High mobility group protein from Plasmodiidae: substitutions in a nanobody binder

The target was a high mobility group protein from Plasmodiidae, possibly just one domain of it, and a member of a family known for binding DNA. The site comprised a lysine-rich loop and a neighbouring helical surface, where hydrophobic side chains lay among basic ones. All structures and binding outcomes here were computed, not measured.

Target sequence: MYIYYILSSVLYMSSYIFYEFVSKQIDKMATKTQKKVIKKQNKKKKKDPLAPKRALSAYMFYVKDKRLEIIQERPELAKEVAQVGKLIGEAWGQLTPAQKAPYEKKAELDKVRYSKEIEEYRKTKE

Starting nanobody (VHH): QVQLQESGGGLVQAGGSLRLSCAASGSDYSIDEMGWYRQAPGKQREFVAISIDERTIYAGSVKGRFTISRDNAKNTVYLQMNSLEPEDTAVYYCNVLEDLRSYWGQGTQVTVSA

Structure prediction before any mutation:
Amino acid sequence: MYIYYILSSVLYMSSYIFYEFVSKQIDKMATKTQKKVIKKQNKKKKKDPLAPKRALSAYMFYVKDKRLEIIQERPELAKEVAQVGKLIGEAWGQLTPAQKAPYEKKAELDKVRYSKEIEEYRKTKE
Amino acid sequence: QVQLQESGGGLVQAGGSLRLSCAASGSDYSIDEMGWYRQAPGKQREFVAISIDERTIYAGSVKGRFTISRDNAKNTVYLQMNSLEPEDTAVYYCNVLEDLRSYWGQGTQVTVSA
């Protein structure tokens, strides 16, 4: 009887100590995550509407064409952005370099566009 | 973070017209796709009209009655809704895709009375 009470008390105390340690680690991790979120939000706090739009990748030019094709065939997938995105990503990964070339060309032209626009934008901020 | 501001919803009689608008701000990239979806009570959200660049796609139930248009200089998408029917009653949502990220408006109620 008495040894059972003593053993039960030790087990409960060990559980409390473990629980407090885990809770403290969770709180520490949550605080780190909160700081990261605050930094990310502060970096995105303000956008100059006159700033040039960033250049699109070759993949993003492909996405626009392929998404249009998919939705024309299967309109019910329009709302399934993540599912369609996965299908497009898999299709892109299977393209040959020759098949990617038109999209790489579009991306290079957009990079030139961005370079000209950002140069002009910087002059307006001098 | 793209921010969306919708307007234009309301109550209208059958056969009437409404124009919805949705302005997007805070984008880093050109917005690839802008569109409209709707959700009637007890139903799933369904697409209504989508604009990808200069191309448009309509749900069969609204084709010929609704027109989507964009003003790319303002990052604004419009939905002109003509010949409205009671079956068009729903919350209408603006949707924007930017760099594979989906952004949704808060929704605006459209109610079409008989």

Residues are numbered sequentially along each chain, not by an antibody scheme. In the starting model, the binder's CDR1 lay along target loop residues K47, K53, R54 and L56, and its E33 formed a salt bridge with target R67. CDR2 covered target K64, L68, I71 and Q72, while CDR3 met Y59, M60, V63, R67 and V81. Framework residues Y37 and F47 touched the target's P75, A78 and K79.

Every substitution was in the binder. Each mutant was made from, and compared with, the best design so far, and its substitutions were dropped unless it took that place.

Mutant 1. The predicted grip of the G26->P + S27->T variant on the target tightened. In CDR1, G26 had only grazed target K47, whereas proline rested against target P49. T27 kept the backbone hydrogen bond to target K53 but lacked serine's other bond to it, and binder D28 gained contact with target R54. Proline may have stiffened the loop while adding nonpolar contact, though its effect was not isolated. This became the best design so far.

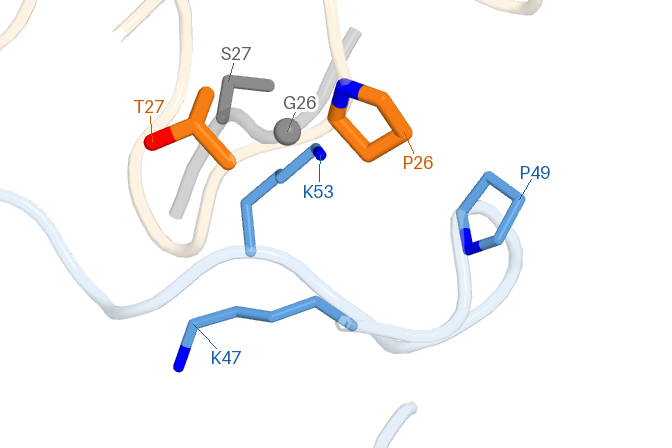
S27->T and G26->P beside target K47, P49 and K53, with old side chains in gray, new ones in orange and target residues in blue. Each close-up shows one of several predicted models, with close polar atoms joined by dashes; the text counts only contacts that most of the models share.

Mutant 2. For P26->Q + T27->Y + Y29->W, predicted binding was about level with the best design so far. Q26 left target P49 and Y27 took over that contact, giving up the hydrogen bond to K53. W29 lay against target K53 instead of R54, and binder D28 lost its hold on R54. The new aromatic contacts may have offset these CDR1 losses.

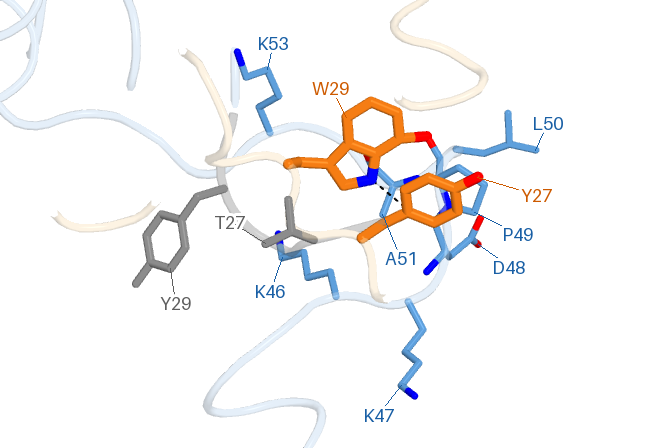
Y29->W and T27->Y near target K47, P49 and K53.

Mutant 3. For S30->D + D32->L + I57->V, the model expected binding to rise. In CDR1, S30 had hardly reached target K53, while D30 touched L56 and formed a salt bridge with K64. L32 kept the contact with target K64 and added V63, plausibly because leucine suits both valine and the hydrocarbon stem of lysine. In CDR2, V57 retained isoleucine's contacts with target L68, I71 and Q72. All three substitutions were carried forward.

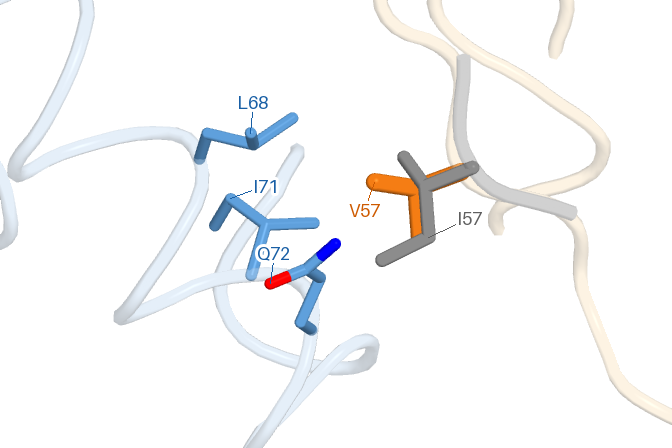
I57->V beside target L68, I71 and Q72.

Mutant 4. T27->S + D28->E + Y29->R + E33->L was predicted to make the nanobody bind far worse. It adopted a different pose, in which S27 and E28 had no stable contacts and the CDR1 hydrogen bonds to target K53 and R54 were gone. R29 lay against target Q94, and L33 against L77 and L87. Leucine could not replace the salt bridge from E33 to target R67, and arginine probably suited the basic loop poorly.

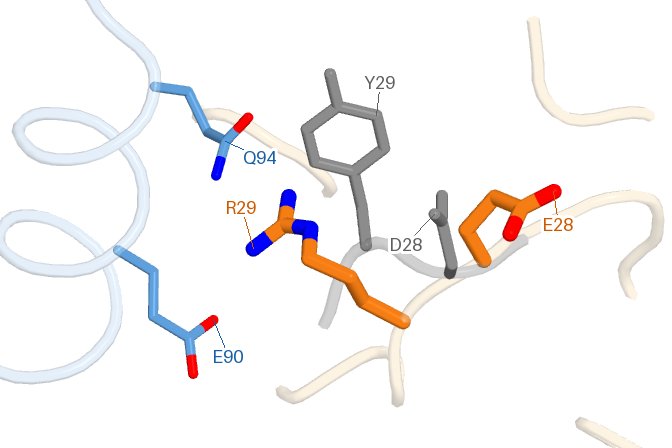
Y29->R and D28->E with target E90 and Q94, the old binder laid onto the new pose.

Mutant 5. D30->K + R55->I + S102->N was a probable large impairment, and the model could not place the binder with confidence. D30 had paired with target K64, R55 in CDR2 had paired with D65 and touched L68, and S102 in CDR3 had skimmed V81. Lysine at position 30 may have been repelled by the basic surface, but there were no reliable new contacts to confirm this.

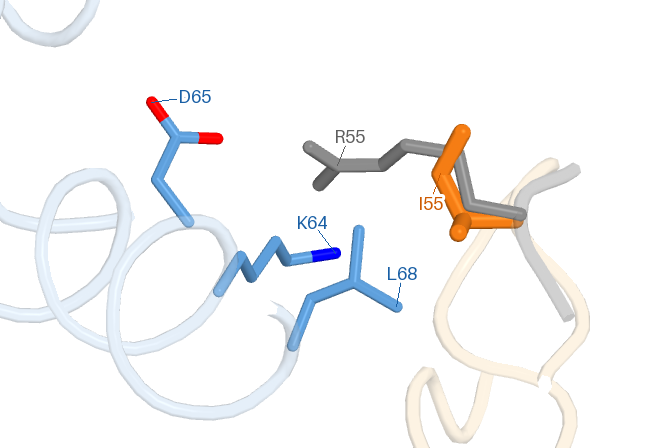
R55->I near target K64, D65 and L68, the variant laid onto the earlier design's pose.

Mutant 6. The modelled grip of the Y29->D + D53->R variant loosened greatly. D29 formed a salt bridge with target R54, but without the ring that had lain along it. In CDR2, binder R53 exchanged aspartate's salt bridge to target K64 for one to D65. The pose shifted, and contacts with target A78 and I71 were lost. The new charge pairs apparently did not make up for the disturbed packing.

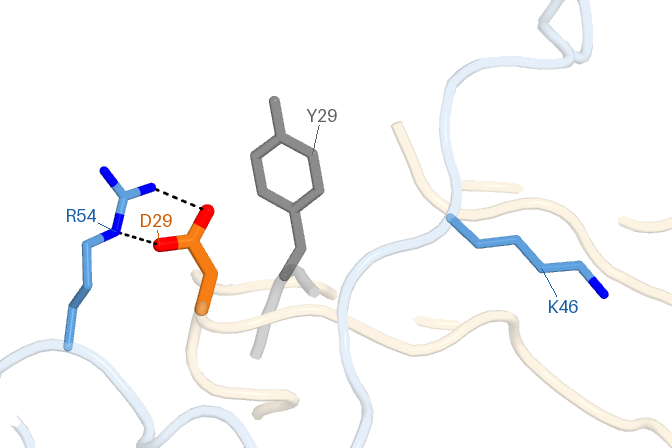
Y29->D near target K46 and R54.

Mutant 7. With I52->T + R55->V + L97->W + S102->L, the computed result was a gain in binding. In CDR3, W97 offered a broader surface to the same target residues, R67 and V81, and L102 settled against K79 and V81 where serine had scarcely reached. In CDR2, T52 largely gave up isoleucine's packing on target K64, R67 and L68, while V55 lost the salt bridge to D65 but touched L68 and Q72. The pose shifted, bringing binder Y29 onto target M60 and breaking the salt bridges of binder D28 and D30. Better nonpolar packing may have outweighed those losses. This became the best design so far.

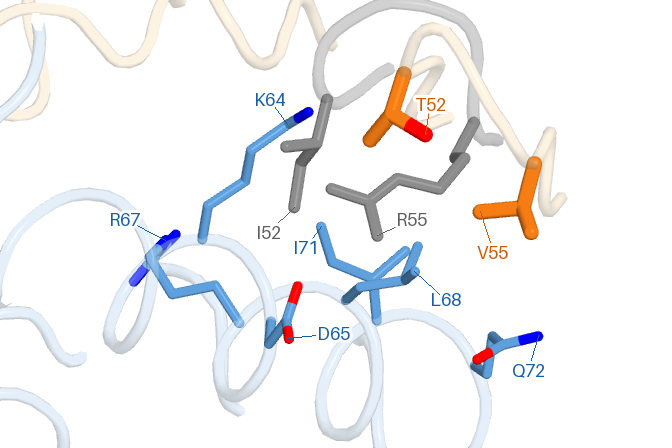
R55->V and I52->T near target K64, D65, R67, L68, I71 and Q72.

Mutant 8. For T27->D + D28->E + L32->T + I50->L, the model expected binding to fall sharply. D27 lost the hydrogen bonds to target K53, E28 left R54 for a salt bridge with K46, and T32 no longer held K64. L50 in CDR2 still touched target I71. With the pose shifted and CDR1 largely displaced, simply supplying acids to the basic loop seemed insufficient.

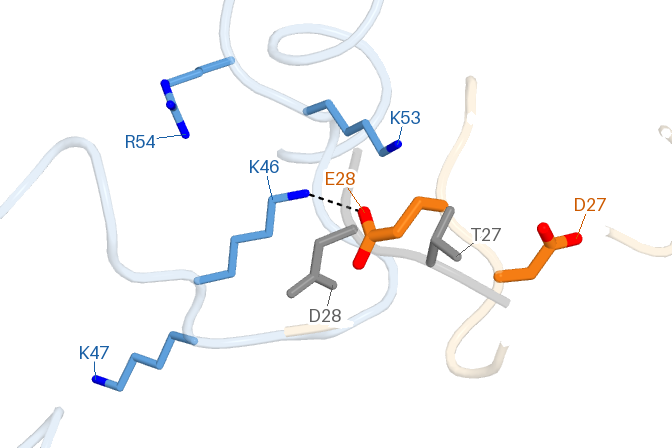
D28->E and T27->D near target K46, K47, K53 and R54.

Mutant 9. D28->E + E33->Q + T52->Y left the nanobody binding far worse in the prediction. E28 kept the backbone hydrogen bond to target R54 and also touched K47. Y52 filled more space than threonine, bonding to the backbone of target K64 and touching R67, L68 and I71. However, Q33 reduced the salt bridge with target R67 to a hydrogen bond, and binder E54 and V57 lost contact with L68 and I71, respectively. Either the missing charge or crowding by tyrosine could have been responsible.

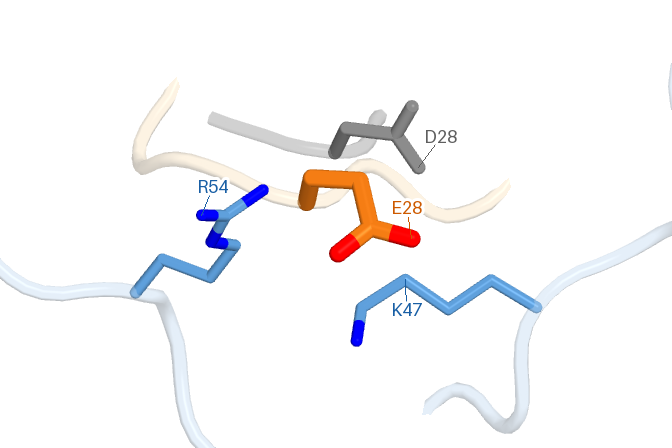
D28->E beside target K47 and R54.

Mutant 10. T27->S + L32->D + L102->S probably impaired binding severely, and no trustworthy pose emerged. Each substitution restored a starting residue, at positions that had been contacting target K53, K64, and K79 with V81. Losing both leucines may have removed nonpolar contact on which the altered interface now depended.

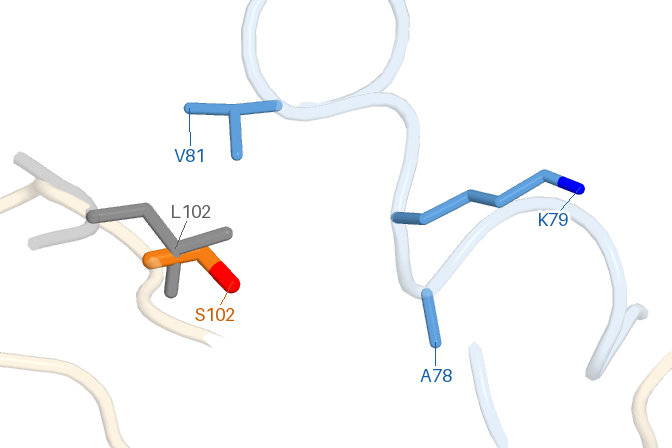
L102->S near target A78, K79 and V81.

Mutant 11. The predicted grip of the P26->G + T27->S + D30->R + W97->L variant slackened greatly, and the pose shifted. G26 lost target K47 and P49, although S27 kept both hydrogen bonds to K53. R30 paired with target D110 but sat close to the like charge of R113. L97 only brushed the helix and lost tryptophan's contact with target V81. Thinner packing and charge repulsion were both plausible causes.

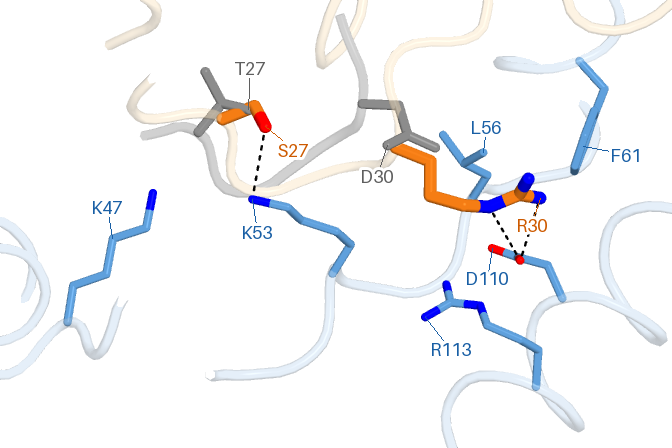
D30->R and T27->S near target K47, K53, L56, D110 and R113.

Mutant 12. For D99->T + L102->I, the computed result was a loss in binding. Position 99 in CDR3 barely met the target with either residue. I102 kept target V81 but lost K79, and binder D53 lost its salt bridge to target K64. Isoleucine branches nearer the backbone than leucine and may have fitted this spot less well, though the two substitutions were not tested separately.

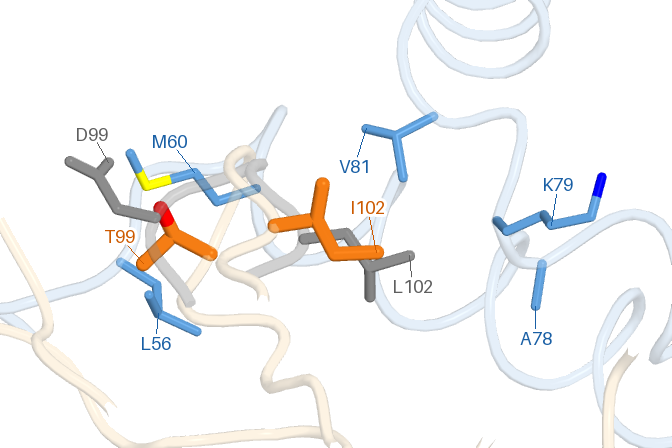
L102->I and D99->T near target L56, M60, K79 and V81.

Mutant 13. For T27->K + L32->W + D53->V + L100->Y, the model expected a steep drop in binding. K27 lost the hydrogen bonds to target K53, and V53 could not pair with target K64. W32 still touched K64, while Y100 kept target M60 and V63 but lost Y59. The pose shifted and binder D28 released target R54. The larger rings apparently did not compensate for the lost polar contacts.

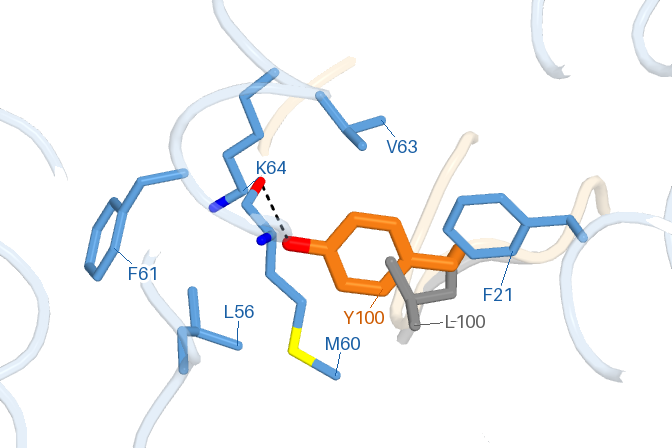
L100->Y near target L56, M60, V63 and K64, the old binder laid onto the new pose.

Mutant 14. P26->N + L100->V made the modelled binding far worse. N26 replaced proline's packing on target K47 and P49 with a hydrogen bond to the K47 backbone. L100 had covered target Y59, M60 and V63, whereas V100 only grazed M60 and V81. Valine was probably too short for this hydrophobic patch, although the loss of proline could also have contributed.

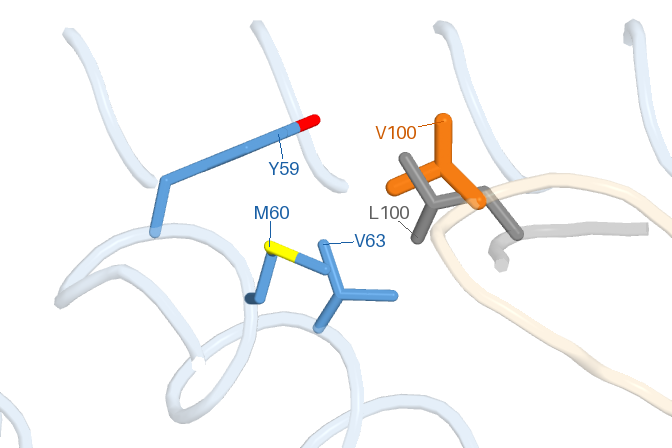
L100->V near target Y59, M60 and V63.

Mutant 15. T27->S + W97->L was a probable impairment. S27 kept both hydrogen bonds to target K53, and L97 still touched R67 and V81, so the direct contacts explained little. Elsewhere, binder Y29 lost target M60 and binder L100 lost target Y59, hinting that one or both of the larger residues had helped position the loops.

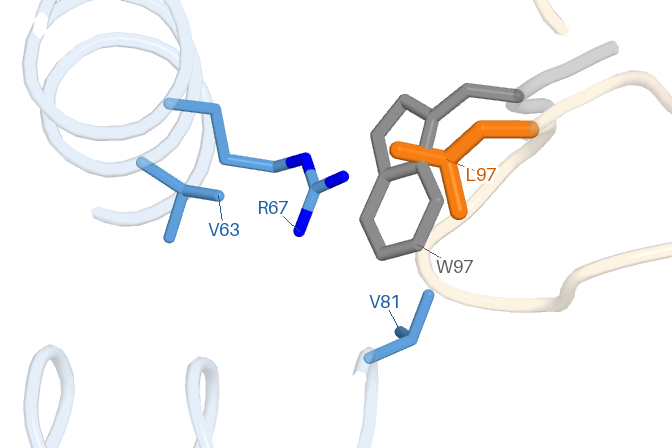
W97->L beside target V63, R67 and V81.

Mutant 16. The predicted grip of the Y29->H + E33->L + D53->Y + E54->D variant weakened greatly, with no reliable placement on the target. Y29 had lain across target R54, L56 and M60, and E54 against L68. Binder E33 and D53 had paired with target R67 and K64. Removing both salt bridges was a plausible cause, though it could not be separated from the other changes.

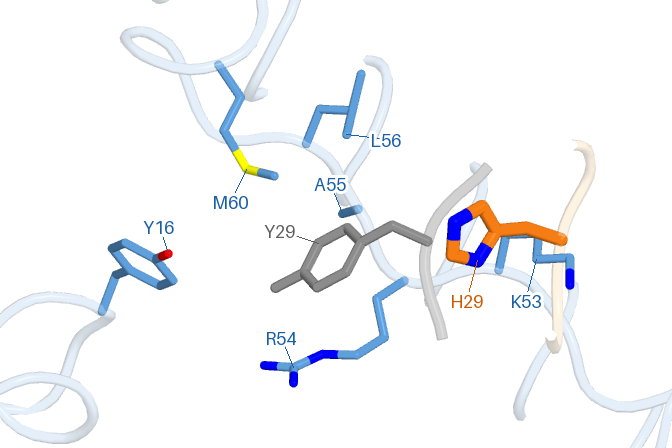
Y29->H near target R54, L56 and M60, the variant laid onto the earlier design's pose.

Mutant 17. With D30->R + L32->Q + D53->Y, predicted binding fell far below the best design so far. R30 lost aspartate's contact with target K53, Q32 hardly touched K64, and Y53 lost the salt bridge to K64. The pose shifted, and binder P26 and T27 lost contacts with the target loop. Binder E98 gained a salt bridge to target K53, but this apparently could not offset the losses.

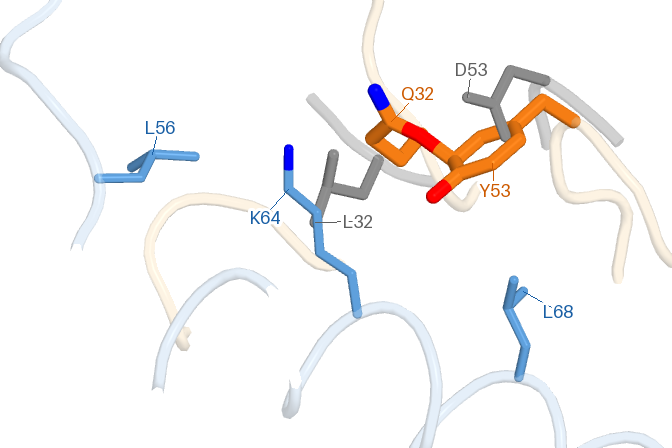
L32->Q and D53->Y near target L56, K64 and L68.

The best design overall was mutant 7, which also carried the substitutions of mutants 1 and 3. It was predicted to bind far better than the starting nanobody, and its interface was modelled with confidence.

Final sequence: QVQLQESGGGLVQAGGSLRLSCAASPTDYDILEMGWYRQAPGKQREFVAISTDEVTVYAGSVKGRFTISRDNAKNTVYLQMNSLEPEDTAVYYCNVWEDLRLYWGQGTQVTVSA

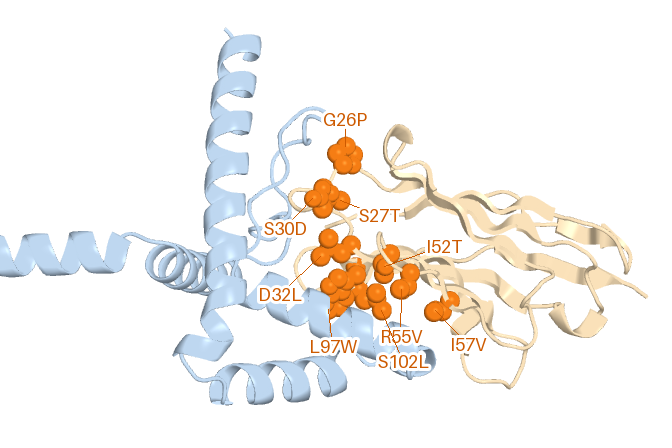
The whole final complex, with the target in pale blue, the binder in pale orange and side chains that differ from the start as orange spheres.

Because substitutions always came in groups, the preferences at individual positions remained inferences. Along the target's basic loop, the predictions favored a closely fitted CDR1: P26 against K47 and P49, T27 hydrogen-bonded to K53, D28 bonded backbone to backbone with R54, and a large aromatic at 29, with tyrosine spanning R54, L56 and M60. On the helix, they favored acids at binder positions 33 and 53, paired with target R67 and K64.

Around those charge pairs, the predictions favored nonpolar side chains of the appropriate size. These were L32 on target K64, W97 on R67 and V81, L100 on Y59, M60 and V63, and L102 on K79 and V81. Compact valines sufficed at 55 and 57, over target L68, Q72 and I71.

The predictions argued against removing the acid at 33 or 53, lengthening D28 to glutamate, placing a positive charge at 29 or 30, putting a polar residue at 32, or shrinking the hydrophobic side chains of CDR3.